Student: One threonine, on a loop of the head decoration protein, sits between the heavy and light chains of this antibody Fv.

The target is: MTYVEELQGVHYDELIGGTAVTPIIKNVTLSGVTKDTDLARGTLLALAPTTGKYSVLVKPTGTANDTMIAKAVLAKAVHQDGSGDLVVPVYIAGMFNREKLIVPAEDTVEVHEEELRDVGIYLTSVKA

The starting design is: VH: QITLKESGPTLVKPTQTLTLTCTVSGFDLTKYEVHWIRQPPGKALEWLGVIYFYGGASYNAAFMSRLTITKDNSKNQVVLTMNNMDPVDTATYYCARLDTKPLYFAYWGQGTLVTVSS VL: DIQMTQSPSSLSASVGDRVTITCKASQDISNYLAWYQQKPGKAPKLLIYDASNRFTGVPDRFSGSGYGTDFTFTISSLQPEDIATYFCQQNYDTPPTFGQGTKLEIK

The two are predicted to dock like this:
């Protein structure tokens, strides 16, 4: 139904991997994003439980043993025009194709799969 | 060609704040992280911290109370600020970048010696 | 923090000699170790990564081995241009930490 999708002004990407679990979107505070940074839909995010703010998931210092805990998936592409925190929509539950999730270089989505499942985010694969 | 170059004062008095600038070229600060590493004369290198592609930073716990790393993507500049300098902080200060494969420090600036004395 | 201890702290050898430098980690770091060369007044140069892999452009006389806590860096046949300080770096945990260095001189 490509024509119907174009009339709604939405391009379907392959981020959503299924409908067996309904995606749940929440607006959250995203901190630490510097001016002129672009973040793509599907970017994995971490949560600081003491502040309740989200941040971009990174591989700390590039060291092999350190990992951050993924808690959400960025639902809409973001561009930082200024400074300070952003309010962004994120998926806190749903089914997502692992190939369309964005993780740091030298990290893998598989390292984060169990922690994502713990919050209700399930990974699927793009059908060939 | 990937390059990094440190600039700033070479002499700082005790208790003053050090500000160093790393100017980069050949890569996009919105895609890559930049690290600060220092080397006291005749001693081992010490990792100070990193600024990530999106603008967040992480610091070595030994320095985090007085260390700030910021950047300006449009100027290709990363800025180190270190408060309350002491003579033991005398060192050559480097900015550096990891290669992507392997994740080790393959690209370094030439370094700038900062002397802390009265 | 993971401590990296190098041995020896300085070394004098003749051209053509086999040179061996060791590095010990205070805990198991698997193979996440690099070796750097630093000539006087210059920034460090990456030679070996993941304990045993030569970085691009590094001559094959430089090699590394080890796993866990004990690591060895070898120059198979010392050349005059190899005068430098050599040091290891663990890349297992934050903060990445460095050995104190081994100063290599030619007799």
């Amino acid at each position: 139904m490509t024509y119907v999708e174009e009339l709604q002004g939405v391009h379907y990407d392959e981020l959503i991997g299924g409908t067996a679990v309904t995606p749940i979107i929440k607006n959250v505070t995203l901190s630490g994003v510097t001016k002129d940074t672009d973040l793509a839909r599907g970017t994995l995010l971490a949560l600081a439980p003491t502040t309740g703010k989200y941040s971009v998931l990174v591989k700390p210092t590039g060291t092999a043993n350190d990992t951050m805990i993924a808690k959400a998936v960025l639902a809409k592409a973001v561009h930082q025009d200024g400074s300070g925190d952003l309010v962004v929509p994120v998926y806190i539950a749903g089914m997502f194709n692992r190939e369309k999730l964005i993780v740091p270089a030298e990290d893998t989505v598989e390292v984060h799969e169990e922690e994502l499942r713990d919050v209700g985010i399930y990974l699927t694969s793009v059908k060939a | 060609q990937i390059t990094l170059k440190e600039s700033g004062p070479t002499l700082v008095k005790p208790t003053q704040t050090l500000t160093l600038t790393c100017t980069v070229s050949g890569f996009d600060l919105t895609k890559y992280e930049v690290h600060w590493i220092r080397q006291p004369p005749g001693k081992a290198l010490e990792w100070l911290g990193v600024i990530y592609f999106y603008g967040g930073a992480s610091y070595n716990a030994a320095f985090m109370s007085r260390l700030t790393i910021t950047k300006d993507n449009s100027k290709n500049q990363v800025v180190l600020t270190m408060n309350n300098m002491d003579p033991v902080d005398t060192a050559t200060y480097y900015c550096a970048r990891l290669d992507t494969k392997p994740l080790y420090f393959a690209y370094w600036g030439q370094g700038t010696l900062v002397t802390v004395s009265s | 923090d993971i401590q990296m201890t190098q041995s020896p702290s300085s070394l004098s050898a003749s051209v053509g000699d086999r040179v061996t430098i060791t590095c010990k980690a205070s805990q198991d770091i698997s193979n996440y170790l690099a070796w750097y060369q630093q000539k006087p007044g210059k920034a460090p140069k990456l030679l070996i990564y993941d304990a045993s892999n030569r970085f691009t452009g590094v001559p094959d006389r430089f090699s590394g081995s080890g796993y866990g806590t004990d690591f060895t860096f070898t120059i198979s046949s010392l050349q005059p241009e190899d005068i430098a300080t050599y040091f290891c770096q663990q890349n297992y945990d934050t903060p990445p930490t460095f050995g104190q260095g081994t100063k290599l001189e030619i007799k």

What surrounds that threonine?

Tutor: Target Thr61 meets His35 and Trp47 of the heavy chain (HC) and Thr94 of the light chain (LC). CDR-L3 follows the same loop through Asp66, while CDR-H2 aromatics cover target Leu39, Val56 and Val58. Numbering is sequential along each chain, and residues without HC or LC are the target's. Every structure and binding effect we discuss is computed, not measured.

Student: The first round pairs HC T30Y and G56H. HC Thr30 grazes Asp36, and HC Gly56 shares a backbone hydrogen bond with Gly32. What happens?

Tutor: Predicted affinity falls steeply, and no reliable pose emerges. The CDR-H2 turn may need glycine's flexibility, but either mutation could be responsible.

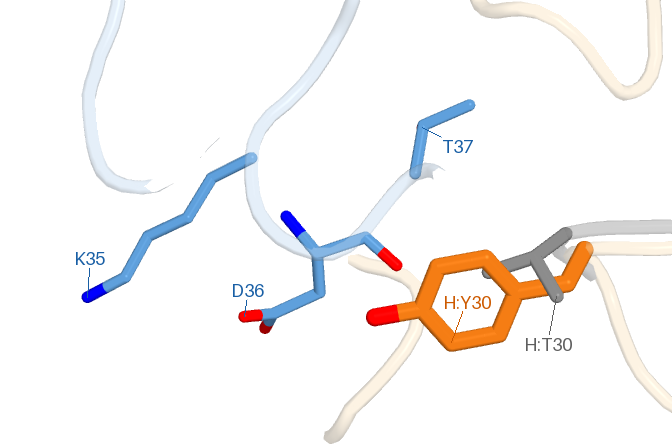
HC T30Y, old side chain gray and new orange, with target Lys35, Asp36 and Thr37 in blue. In every panel, a dashed line is a polar contact in that particular model; only those that persist from model to model count as bonds in the text.

Student: What about HC V50S? That CDR-H2 valine only brushes Thr61.

Tutor: It is predicted to be very harmful, leaving the binding mode uncertain. The valine may support the pocket around Thr61 in a way that small, polar serine cannot.

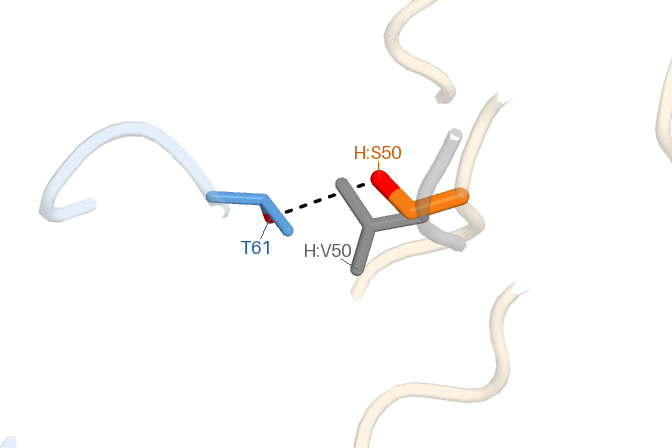
HC V50S beside target Thr61.

Student: Next come LC Y32T and P96E. The CDR-L1 tyrosine rests on Ala64, the CDR-L3 proline on Thr63.

Tutor: Predicted affinity drops sharply, with no dependable placement. Losing an aromatic face and putting a charge in a sheltered spot are both plausible costs.

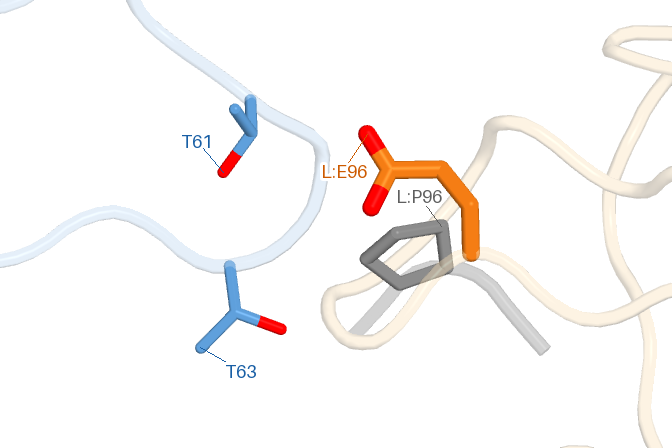
LC P96E with target Thr61 and Thr63.

Student: And LC T94S? This threonine lies against Thr61 and hydrogen-bonds to Thr61, Thr63 and Asp66.

Tutor: Predicted affinity is essentially unchanged, so the start remains the working design. Serine still touches Thr61 and bonds to Thr63 through its own backbone. Threonine's side-chain hydrogen bonds seem dispensable.

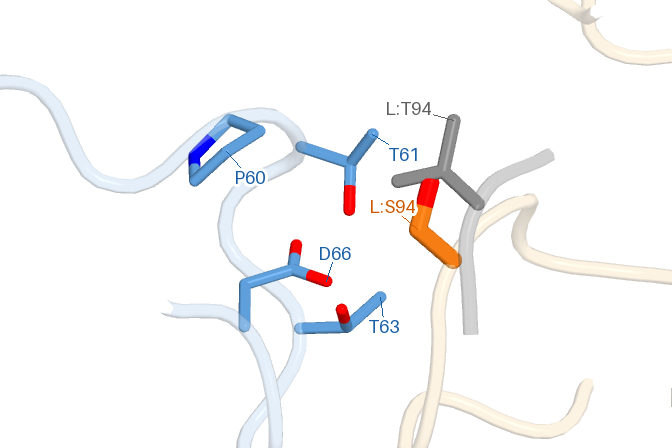
LC T94S among target Thr61, Thr63 and Asp66.

Student: HC Y54N replaces a CDR-H2 tyrosine that covers Gly32, Val33, Val56 and Val58, its backbone bonding to Thr34.

Tutor: A large fall in affinity is predicted, and the pose becomes unreliable. Asparagine is probably too short and polar to cover those valines.

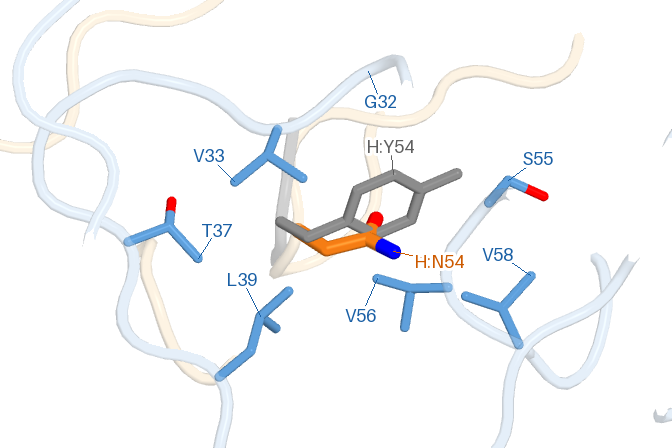
HC Y54N with target Gly32, Val33, Val56 and Val58.

Student: Next door, HC Phe53 leans on Leu39 and Val56. How does HC F53W fare?

Tutor: Predicted affinity rises, and this becomes the working design. Tryptophan keeps both contacts and also reaches Thr37. Its broader ring likely buries more of this hydrophobic patch.

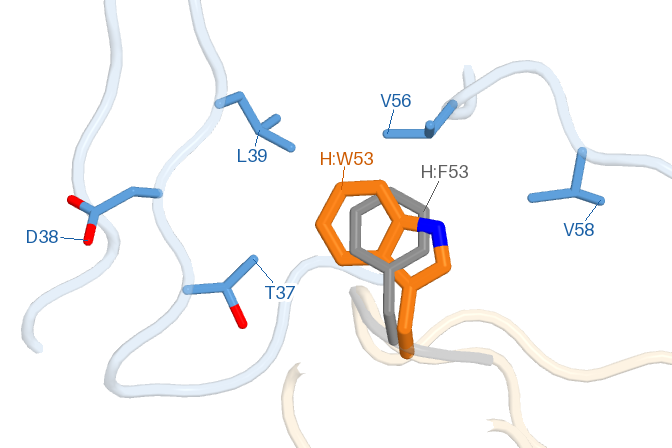
HC F53W against target Thr37, Leu39 and Val56.

Student: On that background come HC G56Y and LC T94F. The glycine bonds to the Gly32 backbone, the threonine to Thr61, Thr63 and Asp66.

Tutor: Together they are predicted to be strongly harmful, and give no trustworthy pose. Either ring could crowd a place that holds a small residue.

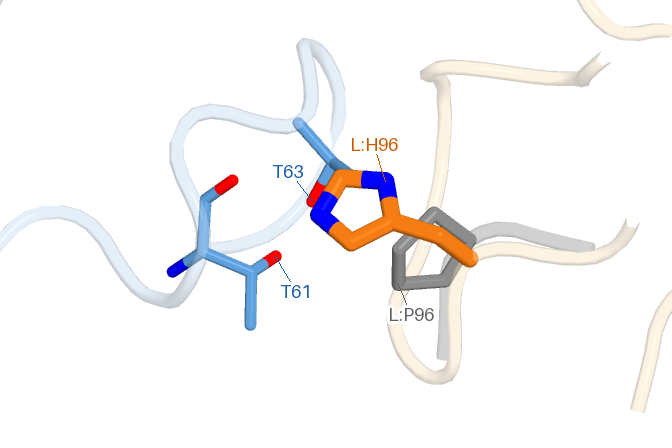
LC T94F near target Thr61, Thr63 and Asp66.

Student: What of HC H35Q with G55V? The CDR-H1 histidine contacts Thr61, and the CDR-H2 glycine skims Gly32 and Thr34.

Tutor: Computed affinity falls a long way, and the complex is poorly defined. Branched valine may strain the turn, or glutamine may fit Thr61 less well. This round cannot separate the two.

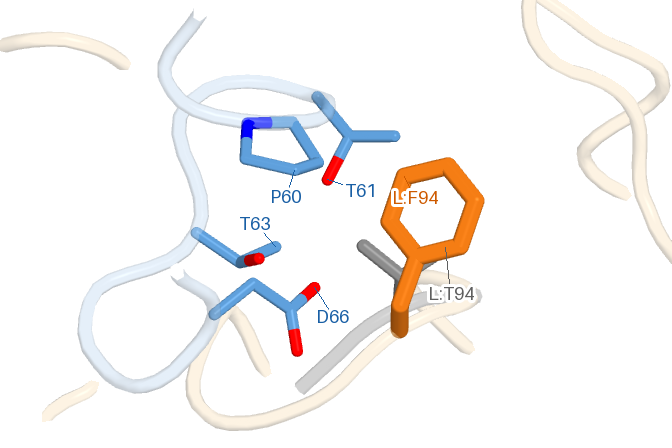
HC G55V near target Gly32, Val33 and Thr34.

Student: I also need to place HC G55Q with LC P96H, which comes directly after HC F53W, before those two rounds. The glycine lightly meets Gly32 and Thr34, and the proline sits on Thr63.

Tutor: Against the same working design, predicted affinity falls heavily, without a settled pose. Glycine and proline both shape loops, so either replacement might distort one.

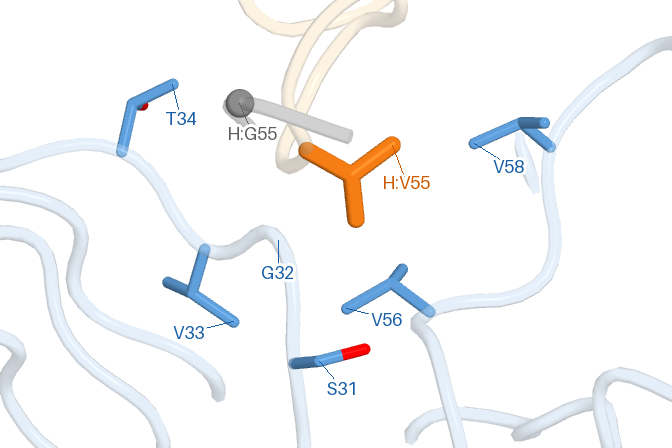
HC G55V near target Gly32, Val33 and Thr34.

Student: HC P102I changes a CDR-H3 proline with no lasting target contact.

Tutor: It is predicted to be very harmful. Isoleucine finds no steady partner either. HC Trp53 loses Thr37, while the HC Tyr54 backbone bonds to Thr37 and HC Thr100 meets Glu106. These shifts don't explain so large a loss; perhaps proline holds the loop in shape.

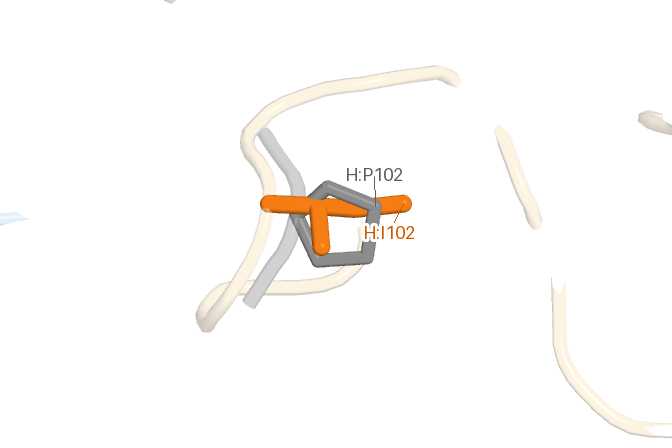
HC P102I, with no target residue near enough to draw.

Student: And LC N91D? This CDR-L3 asparagine nestles against Thr63 and shares a backbone hydrogen bond with Ala64.

Tutor: Predicted affinity falls. Aspartate trades those contacts for a bond to the Gly62 backbone. HC Trp47 leaves Thr61, HC Tyr52 leaves Pro60, and LC Thr94 loses its bond to Thr61. The added charge seems to unseat the target loop.

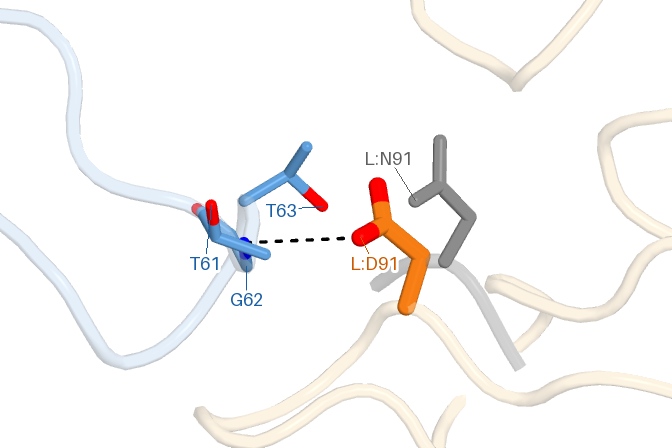
LC N91D with target Thr61, Gly62 and Thr63.

Student: Now HC Y54F and L98H. The tyrosine covers Gly32, Val33, Val56 and Val58, and the CDR-H3 leucine just reaches Thr61 and Gly62.

Tutor: The pair brings a steep predicted loss of affinity and no credible pose. A polar histidine near Thr61 might be disruptive, but the missing tyrosine hydroxyl cannot be excluded.

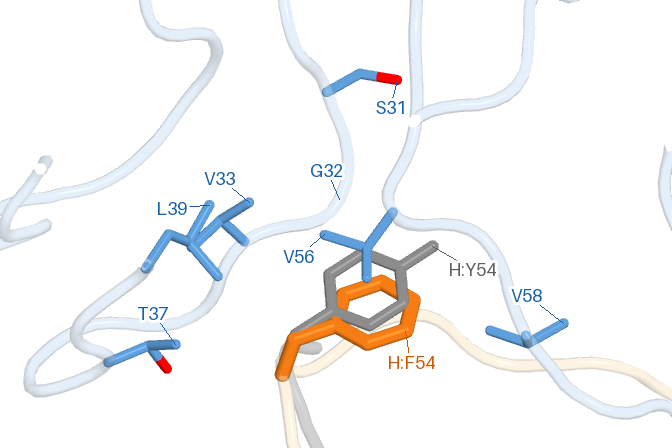
HC Y54F with target Gly32, Val33, Val56 and Val58.

Student: How about HC G56S with LC P96T? Again the glycine bonds to Gly32 and the proline touches Thr63.

Tutor: Modelled affinity falls sharply, and the arrangement is uncertain. These replacements are small, so backbone shape may matter at one or both positions.

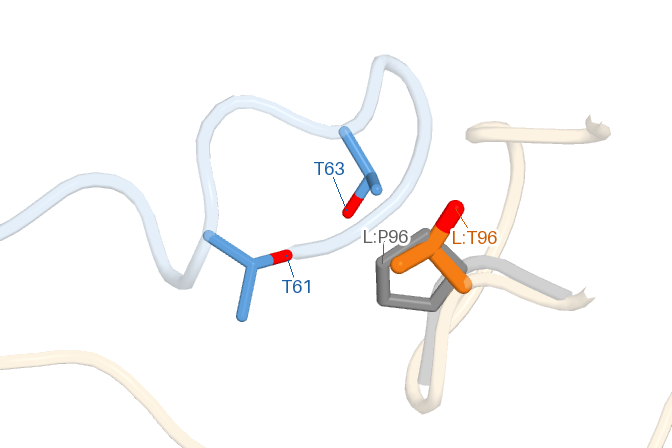
LC P96T beside target Thr61 and Thr63.

Student: HC E33Q comes with LC T94A. The CDR-H1 glutamate has no stable target partner; the threonine bonds to Thr61, Thr63 and Asp66.

Tutor: The pair is predicted to be helpful, and both enter the working design. HC Gln33 bonds to the Lys59 backbone, touches Glu106 and bonds to it through its own backbone. LC Ala94 rests on Thr61, its backbone bonding to Thr63. HC Lys31 and HC Tyr32 engage Ala105, HC Trp53 exchanges Thr37 for Thr43, and HC Tyr54 releases Gly32 and Val33. Removing a negative charge near Glu106 plausibly lets CDR-H1 approach, though neither mutation is tested alone.

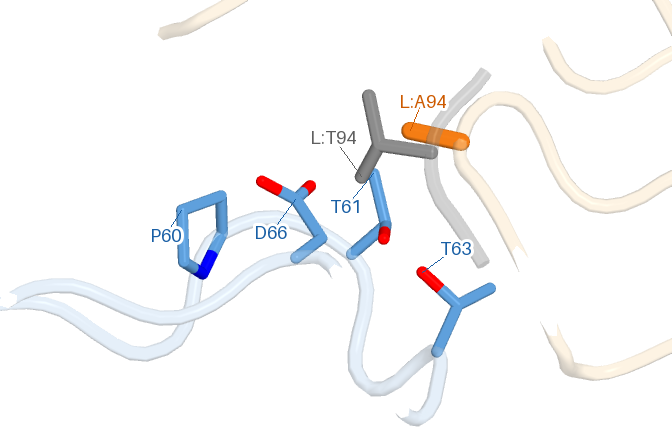
LC T94A among target Thr61, Thr63 and Asp66.

Student: HC Tyr52, in CDR-H2, spans Val58 and Pro60. What does HC Y52V do?

Tutor: It lowers predicted affinity. Valine keeps only Val58. HC Val50 picks up Pro60 and HC Leu103 meets Gly62, but HC Trp53 loses Ile102 and its bond to the Leu57 backbone. The tyrosine may help position its neighbour.

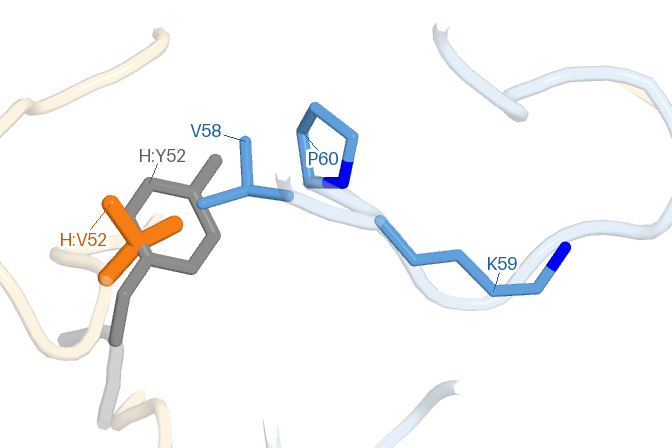
HC Y52V with target Val58, Lys59 and Pro60.

Student: And HC H35Y, at the histidine lying against Thr61?

Tutor: It is predicted to be harmful. Tyrosine touches Pro60 and Thr61 and bonds to the Lys59 and Pro60 backbones, and HC Leu98 gains Glu106. However, HC Trp53 loses Leu39 and HC Thr100 loses Ala105. The larger ring may gain local contacts at the expense of the wider fit.

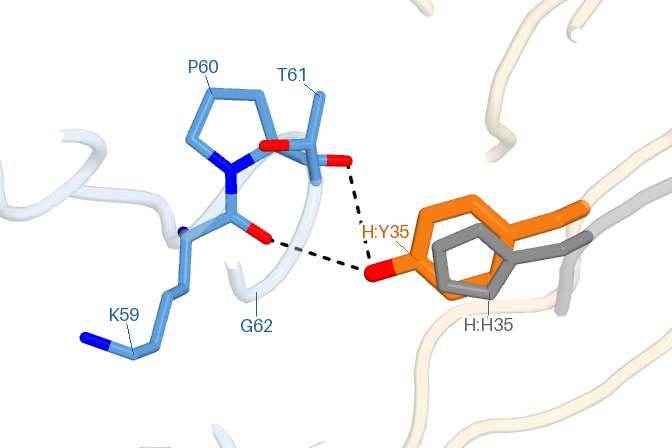
HC H35Y with target Lys59, Pro60 and Thr61.

Student: What about HC Y52W with LC Y92R? The HC tyrosine covers Val58 and Pro60. The LC tyrosine, in CDR-L3, lies along Asn65 and hydrogen-bonds with Ala64 and Asn65.

Tutor: Predicted affinity falls greatly, with no convincing pose. Tryptophan may be too bulky there, or arginine may be a poor substitute for the ring against Asn65.

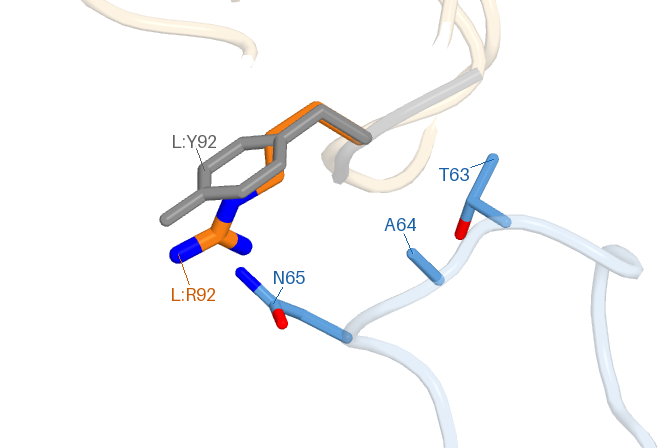
LC Y92R near target Thr63, Ala64 and Asn65.

Student: Which design comes out best?

Tutor: The one carrying HC E33Q, HC F53W and LC T94A. Its predicted affinity is far above the start's, and its interface is modelled with moderate confidence.

Its sequence is: VH: QITLKESGPTLVKPTQTLTLTCTVSGFDLTKYQVHWIRQPPGKALEWLGVIYWYGGASYNAAFMSRLTITKDNSKNQVVLTMNNMDPVDTATYYCARLDTKPLYFAYWGQGTLVTVSS VL: DIQMTQSPSSLSASVGDRVTITCKASQDISNYLAWYQQKPGKAPKLLIYDASNRFTGVPDRFSGSGYGTDFTFTISSLQPEDIATYFCQQNYDAPPTFGQGTKLEIK

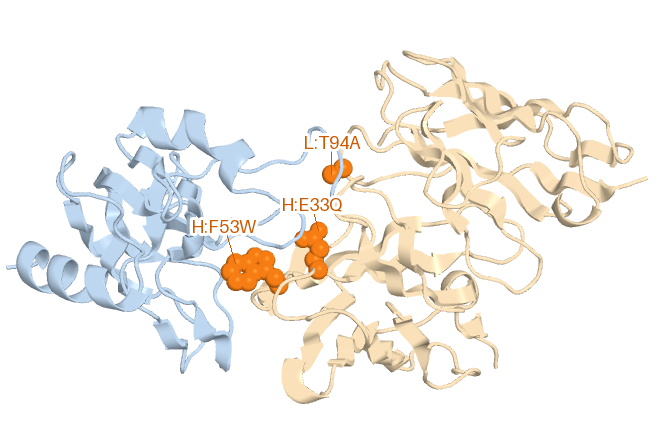
The final complex, target pale blue and binder pale orange, with the mutated side chains as orange spheres.

Student: So what does this target want from a binder?

Tutor: The predictions favor aromatics at HC 52 to 54 over Leu39, Val56, Val58 and Pro60, with tryptophan at HC 53 also reaching Ile102 and Pro104. Around Thr61 they favor HC His35, HC Trp47, HC Val50 and a small residue at LC 94. Neutral glutamine appears to suit HC 33, near Glu106, while LC Asn91 and LC Tyr92 hold the backbone of Ala64 and Asn65.

They disfavor shrinking HC 52 or 54, tyrosine at HC 35, aspartate at LC 91 and isoleucine in place of HC Pro102. Keeping HC Gly55, HC Gly56 and LC Pro96 also looks prudent, although that evidence comes only from paired mutations.